Fitting a minibinder to a glycosyl transferase surface

A surface that mixes oily side chains with acidic ones poses a chemical problem: a binder must cover the former without stranding the latter away from water or a polar partner. The target here, a glycosyl transferase family 1 domain-containing protein, presented such a site, with aromatic rings and leucines lying among glutamates. All the structures and binding outcomes that follow were computed, and none was measured.

Target sequence: MLEDLSSKDFADESDYMLAVGPLIPLKNVDGMIQAASKVPSARLVVVGDGQEKIRLEEQAETLGVPLNIKGNSHSEEELAQLYSQCKLLIHLSLYEPFGLTPVEAGLFGKPSIVTNHGGPPEIVVDGETGFIVAPRDYSSIARRMKELLSNPELRHEMGRKARKRVLENFTLERSAKRLLAEVQG

Starting binder, 68 residues: MTLEELKELFFKLYKENKDKSIQQYIDAGFSEKEAKEAYEYTIREAESMPNPDKMLIMTLFLIKRLKQ

Backbone model:
Amino acid sequence: MLEDLSSKDFADESDYMLAVGPLIPLKNVDGMIQAASKVPSARLVVVGDGQEKIRLEEQAETLGVPLNIKGNSHSEEELAQLYSQCKLLIHLSLYEPFGLTPVEAGLFGKPSIVTNHGGPPEIVVDGETGFIVAPRDYSSIARRMKELLSNPELRHEMGRKARKRVLENFTLERSAKRLLAEVQG
Amino acid sequence: MTLEELKELFFKLYKENKDKSIQQYIDAGFSEKEAKEAYEYTIREAESMPNPDKMLIMTLFLIKRLKQ
Repeated sequence: MLEDLSSKDFADESDYMLAVGPLIPLKNVDGMIQAASKVPSARLVVVGDGQEKIRLEEQAETLGVPLNIKGNSHSEEELAQLYSQCKLLIHLSLYEPFGLTPVEAGLFGKPSIVTNHGGPPEIVVDGETGFIVAPRDYSSIARRMKELLSNPELRHEMGRKARKRVLENFTLERSAKRLLAEVQG
Repeated sequence: MTLEELKELFFKLYKENKDKSIQQYIDAGFSEKEAKEAYEYTIREAESMPNPDKMLIMTLFLIKRLKQ
């Protein structure tokens, strides 16, 4: 479904970083805001809801970080538009056994800055399709945000590599083959 | 495998290993309340998952974690 939409011609890239997930402390959106406060051009859009919403909005206001929390009610086409128009995806969970949003971002040709924990490091190739960071290393996170936001050539090249990797490694056909191997071997 | 078959496999494995999953969050420094919330969030995410590719990847990651 999102894979089909990733080939459609959506509106031009906009001026924000995207995060998708629940607003709970584990997802470390407050860490994203903290790092973004060191990057004058940074804007953050979050698709999600949860207990941290008001606190995150207050933090962003205090630190002068543009933040837009869009909630959970989105059609697949609305979500595809958000992926298509973002400059990059941020996924900085403190503990993340799954973490599939980098697959979705890759389908839309977007690089990701991801936690060094769990699933995301299996999806992202550090320095090629995005960056793998320690989720509480705010200066490193800010440096990677700044690098990707200020360099469209690098960002688009990494995004293109991200799409290639996802299409080659994380499609239904490839994943079914790997599941069969894991069950048998 | 159909989306429904993948969900059945995921839920079977994930629910059979509920205590392990919750304990892993606790070992990482999260409260029992936070760990239970994270577990339930994953259940809801899988229940509402419309995309068989993503459901398959979730199931692969789960199996890989259970083998560790």

The binder had three helices. Its Phe10, Tyr14, Thr42, Phe61 and Leu62 gathered around target Phe98, while its Tyr25, Ala28 and Phe30 met target Tyr95. Helix 3 ran across target Leu100 and Leu172 and formed salt bridges with target Glu104, Glu122 and Glu182. Each trial made changes to the best binder so far, called the baseline.

In trial 1, Gln24His/Ala28Leu made the predicted interaction neither stronger nor weaker than the baseline's. Both positions lay in helix 1. Position 24 went from grazing target Tyr95 to grazing Gly118, and position 28 left target Tyr95 for His117. Binder Tyr25 also lost target Tyr95, and binder Tyr41 lost target Pro22. The extra bulk seemed to rearrange contacts without profit, and the pair was dropped.

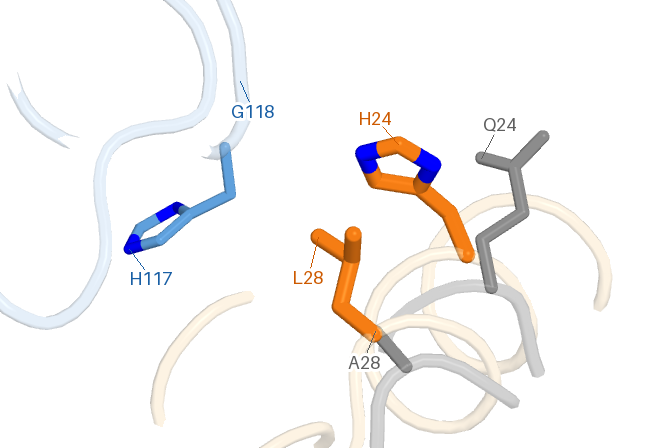
Gln24His/Ala28Leu near target His117 and Gly118, with the old binder laid onto the new pose, old side chains in gray, new ones in orange and target residues in blue. Dashes in these pictures mark polar contacts in a single prediction; the text follows the consensus of the predictions, so the two can differ.

The Asp53Ser variant of trial 2 outperformed the baseline in predicted binding. In helix 3, the aspartate had rested against target Leu172 while holding its negative charge close to target Glu3. Serine kept the leucine contact and remained small and polar, so relief of charge repulsion was the likely benefit. This variant became the baseline.

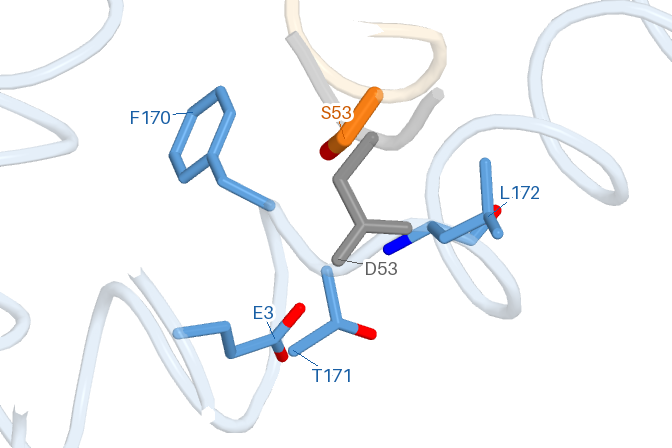
Asp53Ser beside target Glu3 and Leu172.

In trial 3, Phe30Pro/Phe61Tyr was expected to bind on par with the baseline. Proline in the binder's loop kept target Leu26 but gave up Leu94 and Tyr95. Tyrosine in helix 3 retained target Phe98, Leu100, Gly119 and Glu122, losing Ile123. Elsewhere, binder Tyr25 gained target Leu26, and binder Arg65 lost its hydrogen bond to the backbone of target Gly118. Keeping an aromatic ring at 61 probably preserved most of the fit, but neither change was adopted.

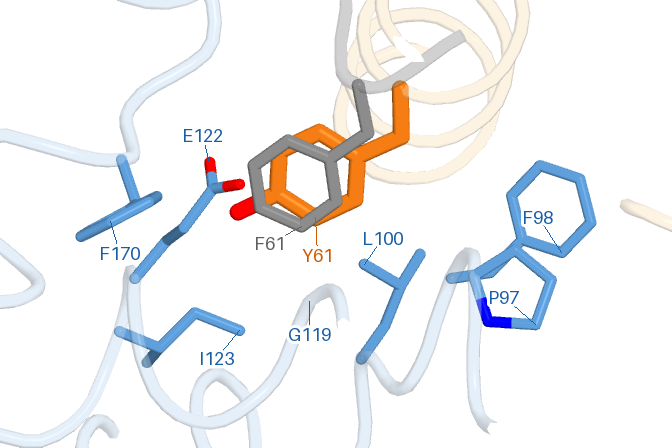
Phe61Tyr among target Phe98, Leu100, Gly119, Glu122 and Ile123.

Trial 4 brought Tyr25Leu/Met58Asn: a worse binder, by prediction. In helix 1, leucine still met target Tyr95 but missed Pro97, which the tyrosine had reached. In helix 3, methionine had spanned target Phe98 and Leu100, whereas asparagine touched only Phe98. Binder Ala28 and Thr59 also lost packing, and Arg65 its backbone hydrogen bond. A short polar amide is a poor cover for oily surface, though either change could have caused the decline. Both were discarded.

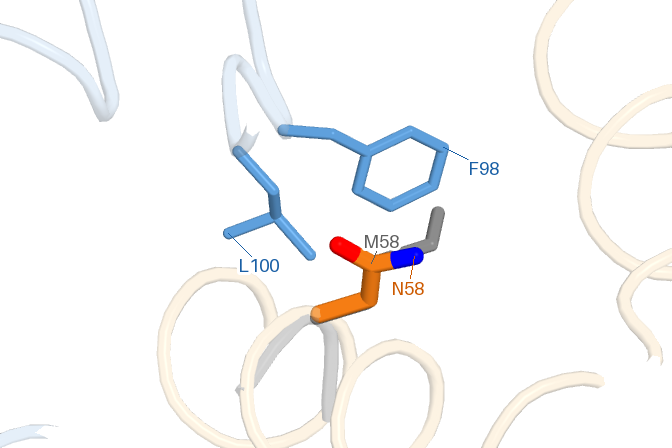
Met58Asn beside target Phe98 and Leu100.

With Ile63Glu/Lys64Arg in trial 5, the modelled binder held the target about as firmly as before. In helix 3, position 63 stayed against target Glu182, while arginine kept the lysine's salt bridge to target Glu122, packed against that residue and also bridged to Glu182. The added attraction may have been cancelled by placing a new acid beside the same glutamate. The baseline stood.

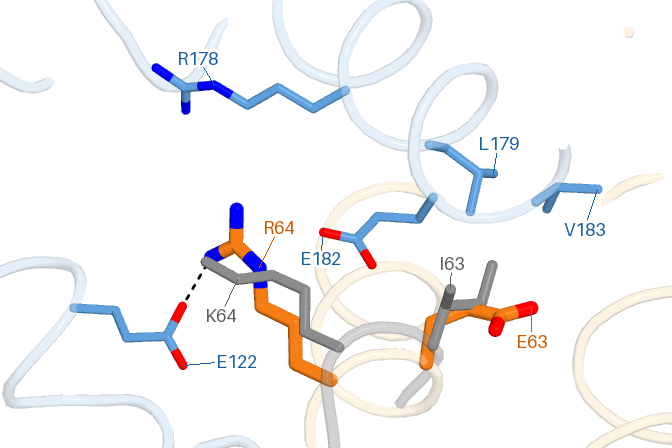
Ile63Glu/Lys64Arg near target Glu122, Arg178 and Glu182.

In trial 6, Tyr41Trp/Leu56Thr left the computed interaction about as strong as the baseline's. Tryptophan in helix 2 covered target Pro22 and Ile24, just as tyrosine had. Threonine in helix 3 kept target Ser175, Ala176 and Leu179 but fell short of Leu172, and binder Tyr25 picked up target Leu26. The larger ring found no new partner, and the pair was set aside.

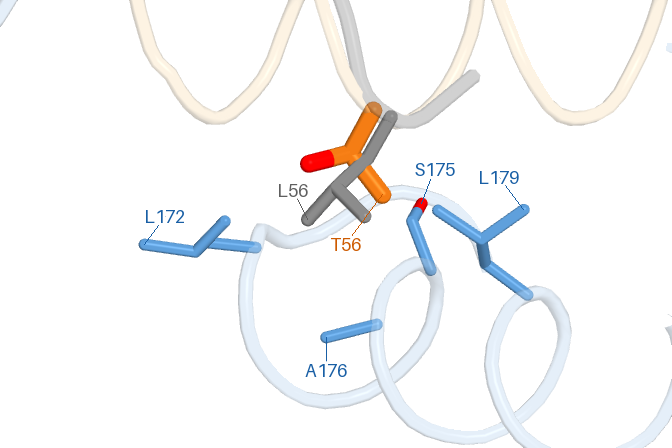
Leu56Thr facing target Leu172, Ser175, Ala176 and Leu179.

The Tyr41Phe variant of trial 7 paralleled the baseline in predicted binding. Without its hydroxyl, the ring stayed on target Pro22 and lost Ile24. This isolated change suggested that neither the hydroxyl nor that contact contributed much. Tyrosine stayed in the baseline.

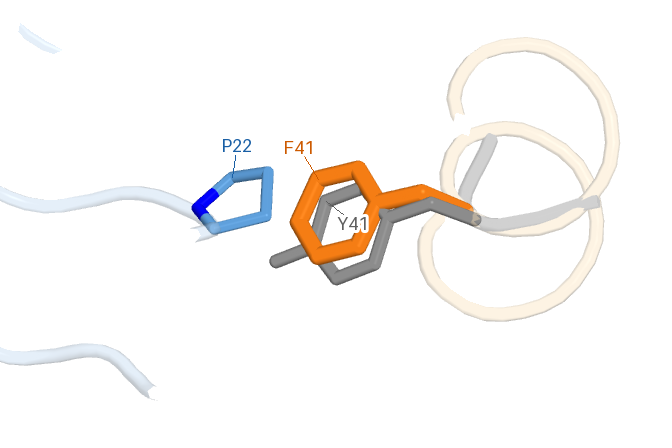
Tyr41Phe beside target Pro22, with the old binder laid onto the new pose.

In trial 8, Phe61Asp was expected to bind more weakly than the baseline. Phenylalanine had nestled among target Phe98, Leu100, Gly119, Glu122 and Ile123. The variant could not be placed reliably on the target, so its contacts were unknown. Plausibly, aspartate left a largely nonpolar space unfilled and brought negative charge near target Glu122. It was rejected.

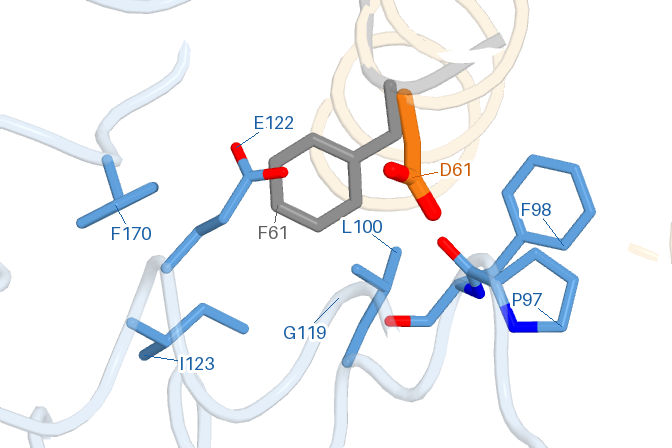
Phe61Asp, laid onto the earlier design's pose, among target Phe98, Leu100, Glu122 and Ile123.

Trial 9 brought Lys54Ser/Lys67Arg: a better predicted binder. In helix 3, Lys54 had lain against target Leu100 and formed a salt bridge with Glu104; serine instead made a hydrogen bond to that glutamate. Arg67 kept the lysine's salt bridge and backbone hydrogen bond to target Glu182 and added packing against it, as a broad guanidinium group can. The gain came although binder Leu56 lost target Leu179 and binder Arg65 lost its hydrogen bond to target Gly118. Both changes were carried forward, their separate shares unknown.

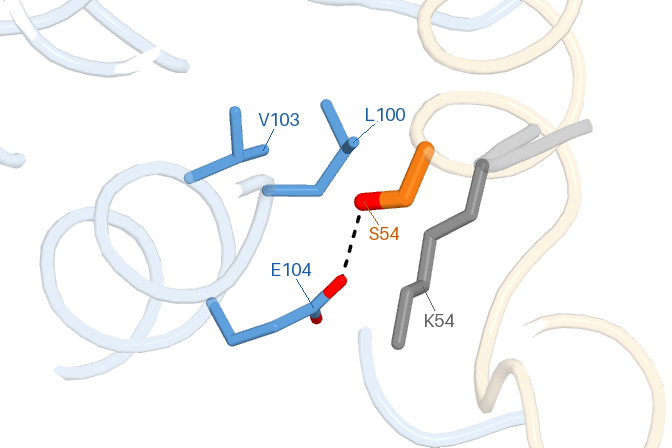
Lys54Ser near target Leu100, Val103 and Glu104.

With Leu62Arg in trial 10, the binder was predicted to hold the target far less firmly. This helix 3 leucine had pressed against target Phe98, which arginine scarcely reached. Binder Arg67 lost its packing on target Glu182, although binder Leu56 regained target Leu179. A charged group probably fitted badly into the nonpolar cluster around the target's ring, and leucine was retained.

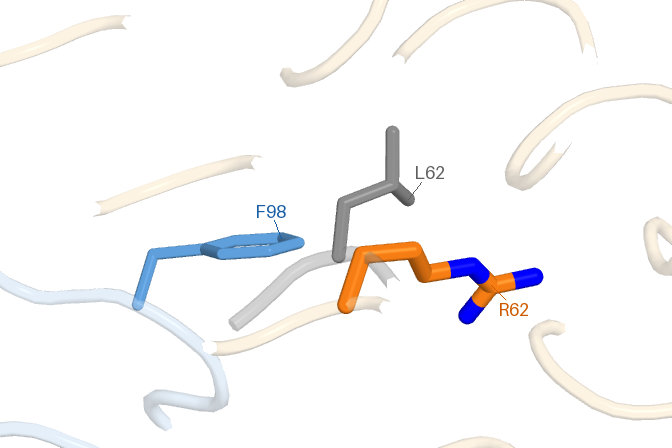
Leu62Arg beside target Phe98.

In trial 11, Tyr25Trp/Ala38Val made the modelled interaction weaker than the baseline's. Tryptophan kept target Tyr95 and Pro97 but exchanged Leu26 for Glu96. In helix 2, alanine had only brushed target Leu26, whereas valine met Tyr95 and Pro97. Binder Glu34 gained a hydrogen bond to target Tyr95, but binder Ala28 lost that ring, Phe30 shifted from target Leu26 to His117, and binder Leu56 left target Leu172. The larger side chains may have displaced a better fit, and neither was kept.

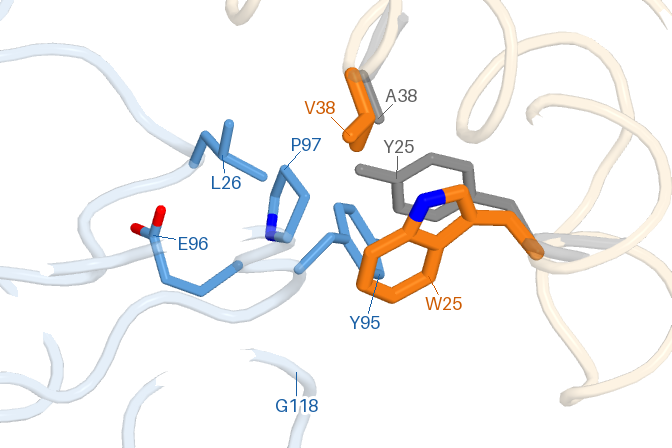
Tyr25Trp/Ala38Val near target Leu26, Tyr95, Glu96 and Pro97, with the old binder laid onto the new pose.

The Leu9Ala/Tyr41Phe variant of trial 12 roughly matched the baseline in computed binding. Leu9 in helix 1 had only skimmed target Leu179, and alanine made no lasting contact. Phenylalanine at 41 this time kept target Ile24 and lost Pro22. Both losses appeared peripheral, and the baseline was unchanged.

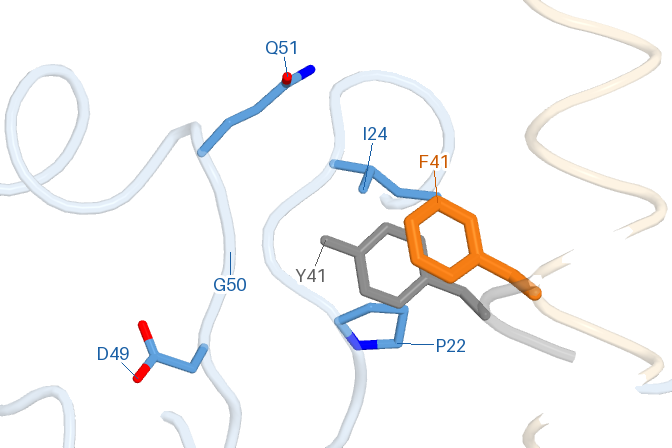
Tyr41Phe near target Pro22, Ile24 and Gln51.

In trial 13, Tyr41Glu/Asn51His was expected to bind more strongly than the baseline. Glutamate still lay against target Pro22 and Ile24, suggesting that this position needed no ring. In the loop before helix 3, Asn51 had hydrogen-bonded to target Glu104, whereas histidine settled against target Met1 and Leu2. Binder Leu56 lost target Leu172. The histidine's new packing was a plausible source of the gain, but it was not tested alone. Both changes entered the baseline.

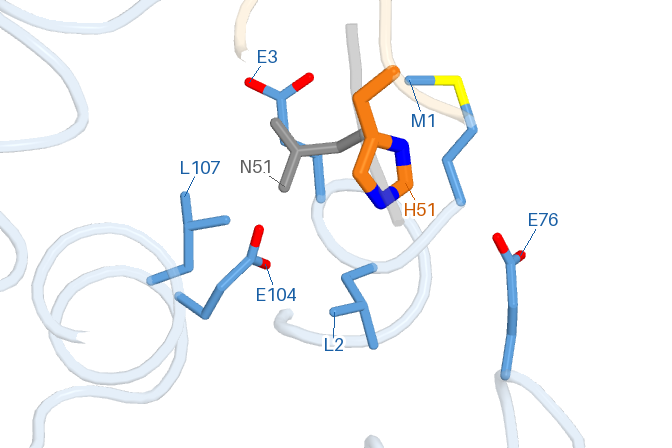
Asn51His near target Met1, Leu2 and Glu104.

Trial 14 brought Ala35Gly/Glu37Gln: a better binder in the prediction. Both positions lay in helix 2. Neither alanine nor glycine at 35 had a stable target contact, and glutamine, like glutamate, touched target Ile24 and hydrogen-bonded to Gln51. The contacts therefore did not explain the gain, although shedding a negative charge near an acidic surface might have helped. The pair was carried forward.

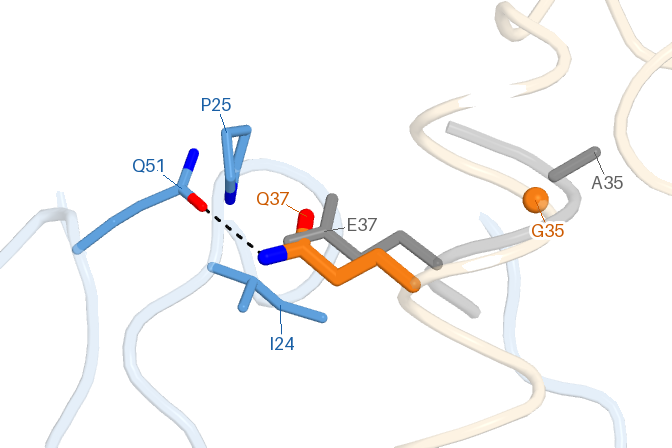
Ala35Gly/Glu37Gln near target Ile24, Pro25 and Gln51.

With Phe61Arg in trial 15, the modelled binder held the target far less firmly. Arginine formed a salt bridge with target Glu122 and a hydrogen bond to the backbone of Phe98, but abandoned Leu100 and Ile123. Binder Ile57 lost target Phe170, and binder Arg65 lost its hydrogen bond to target Pro97 and its packing on Gly118. Binder Leu56 and Leu60 gained some packing. The new polar bonds apparently could not repay the cost of losing the ring and burying a charge, so phenylalanine stayed.

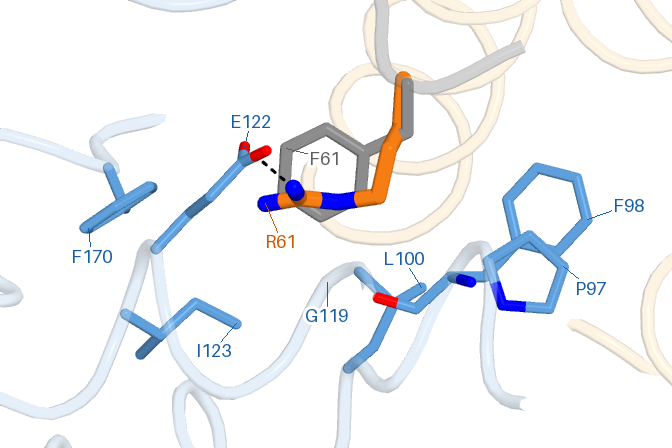
Phe61Arg among target Phe98, Leu100, Glu122 and Ile123.

In trial 16, Ala28Val/Phe61Arg made the predicted interaction far weaker than the baseline's. Valine touched target Tyr95, as alanine had. Arginine now reached target Ile123 and bonded to the backbones of Phe98 and Gly119 while bridging to Glu122, yet still missed Leu100. Binder Arg65 suffered the same losses as before. Given trial 15, the arginine was probably the main cause, and the pair was rejected.

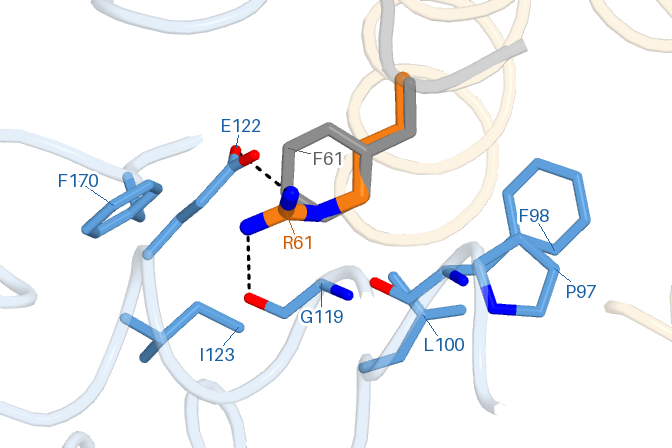
Phe61Arg near target Pro97, Phe98, Gly119 and Glu122.

The Thr42Gly/Phe61Arg variant of trial 17 fell far below the baseline in computed binding. Glycine removed the contact that this helix 2 threonine had made with target Phe98, and binder Leu62 lost that ring too. Arginine repeated its contacts from trial 16. Because arginine alone had already been so costly, the glycine's own effect could not be judged. Neither change was kept.

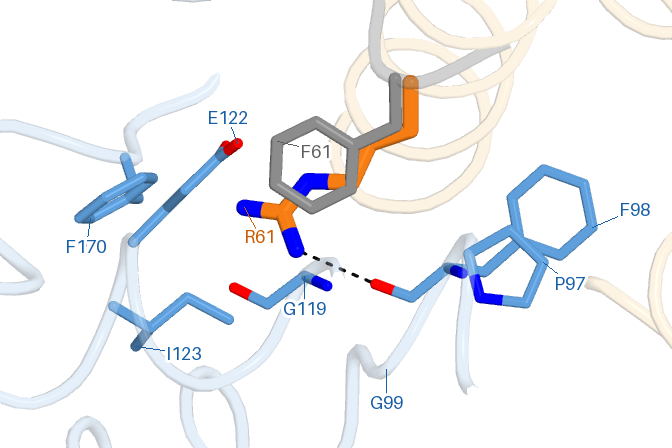
Phe61Arg near target Phe98, Gly99, Gly119 and Glu122.

In trial 18, Met58Ile was expected to bind far more weakly than the baseline. Isoleucine touched target Phe98 and Leu100, just as methionine had, and the only loss was the hydrogen bond from binder Arg65 to the backbone of target Pro97. That hardly explained so large a drop. Perhaps the flexible, unbranched methionine fitted a space that a side chain branching near the backbone could not. Methionine was retained.

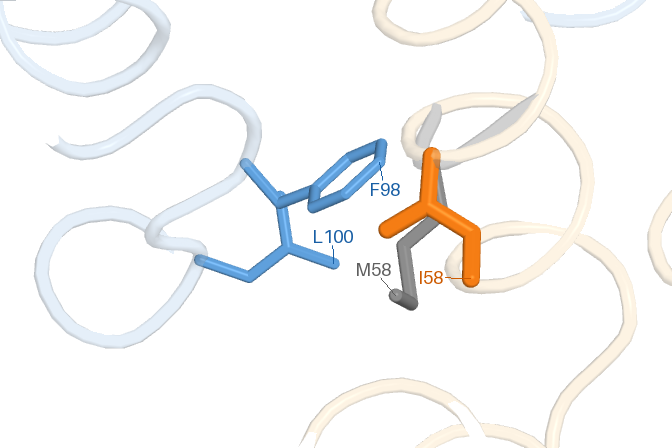
Met58Ile beside target Phe98 and Leu100.

The best design overall was the one from trial 14, carrying Ala35Gly/Glu37Gln/Tyr41Glu/Asn51His/Asp53Ser/Lys54Ser/Lys67Arg. Its predicted binding was far better than the starting binder's, and its interface was modelled with confidence.

Final sequence: MTLEELKELFFKLYKENKDKSIQQYIDAGFSEKEGKQAYEETIREAESMPHPSSMLIMTLFLIKRLRQ

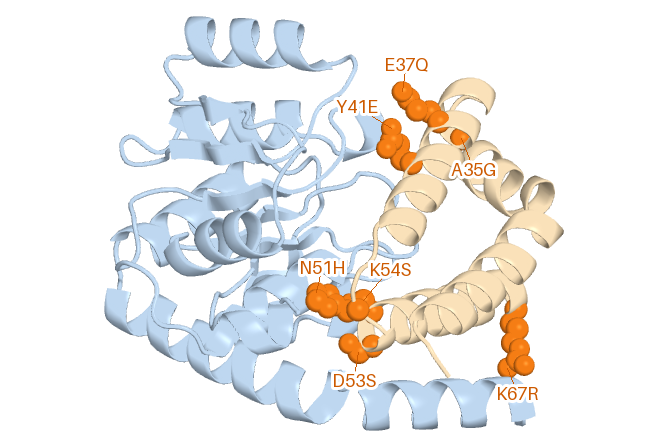
The whole final complex, with the target in pale blue, the binder in pale orange and the side chains that differ from the start as orange spheres.

The predictions favored a closely fitted nonpolar core over target Phe98 and Leu100. On the binder, that meant an aromatic ring at 61, methionine at 58 and leucine at 62, surrounded by Phe10, Tyr14, Thr42 and Ile57. They disfavored charge at 61 or 62, even when arginine at 61 made a salt bridge, and isoleucine was no substitute for methionine. Binder Tyr25, Ala28 and Phe30 covered the neighbouring patch around target Tyr95, where both shrinking and enlarging Tyr25 fared worse, though only in paired changes.

Around that core, the predictions favored a neutral serine over an acid at binder position 53, near target Glu3. The best design offered Lys64 and Arg65 to target Glu122, and binder Arg67 to target Glu182. Its Ser54 with Arg67, Glu41 with His51, and Gly35 with Gln37 were favored as pairs, and position 41 accepted varied side chains. The modelled preference was thus to preserve the core's shape, keep charge out of it, and tune the polar rim to the target's glutamates.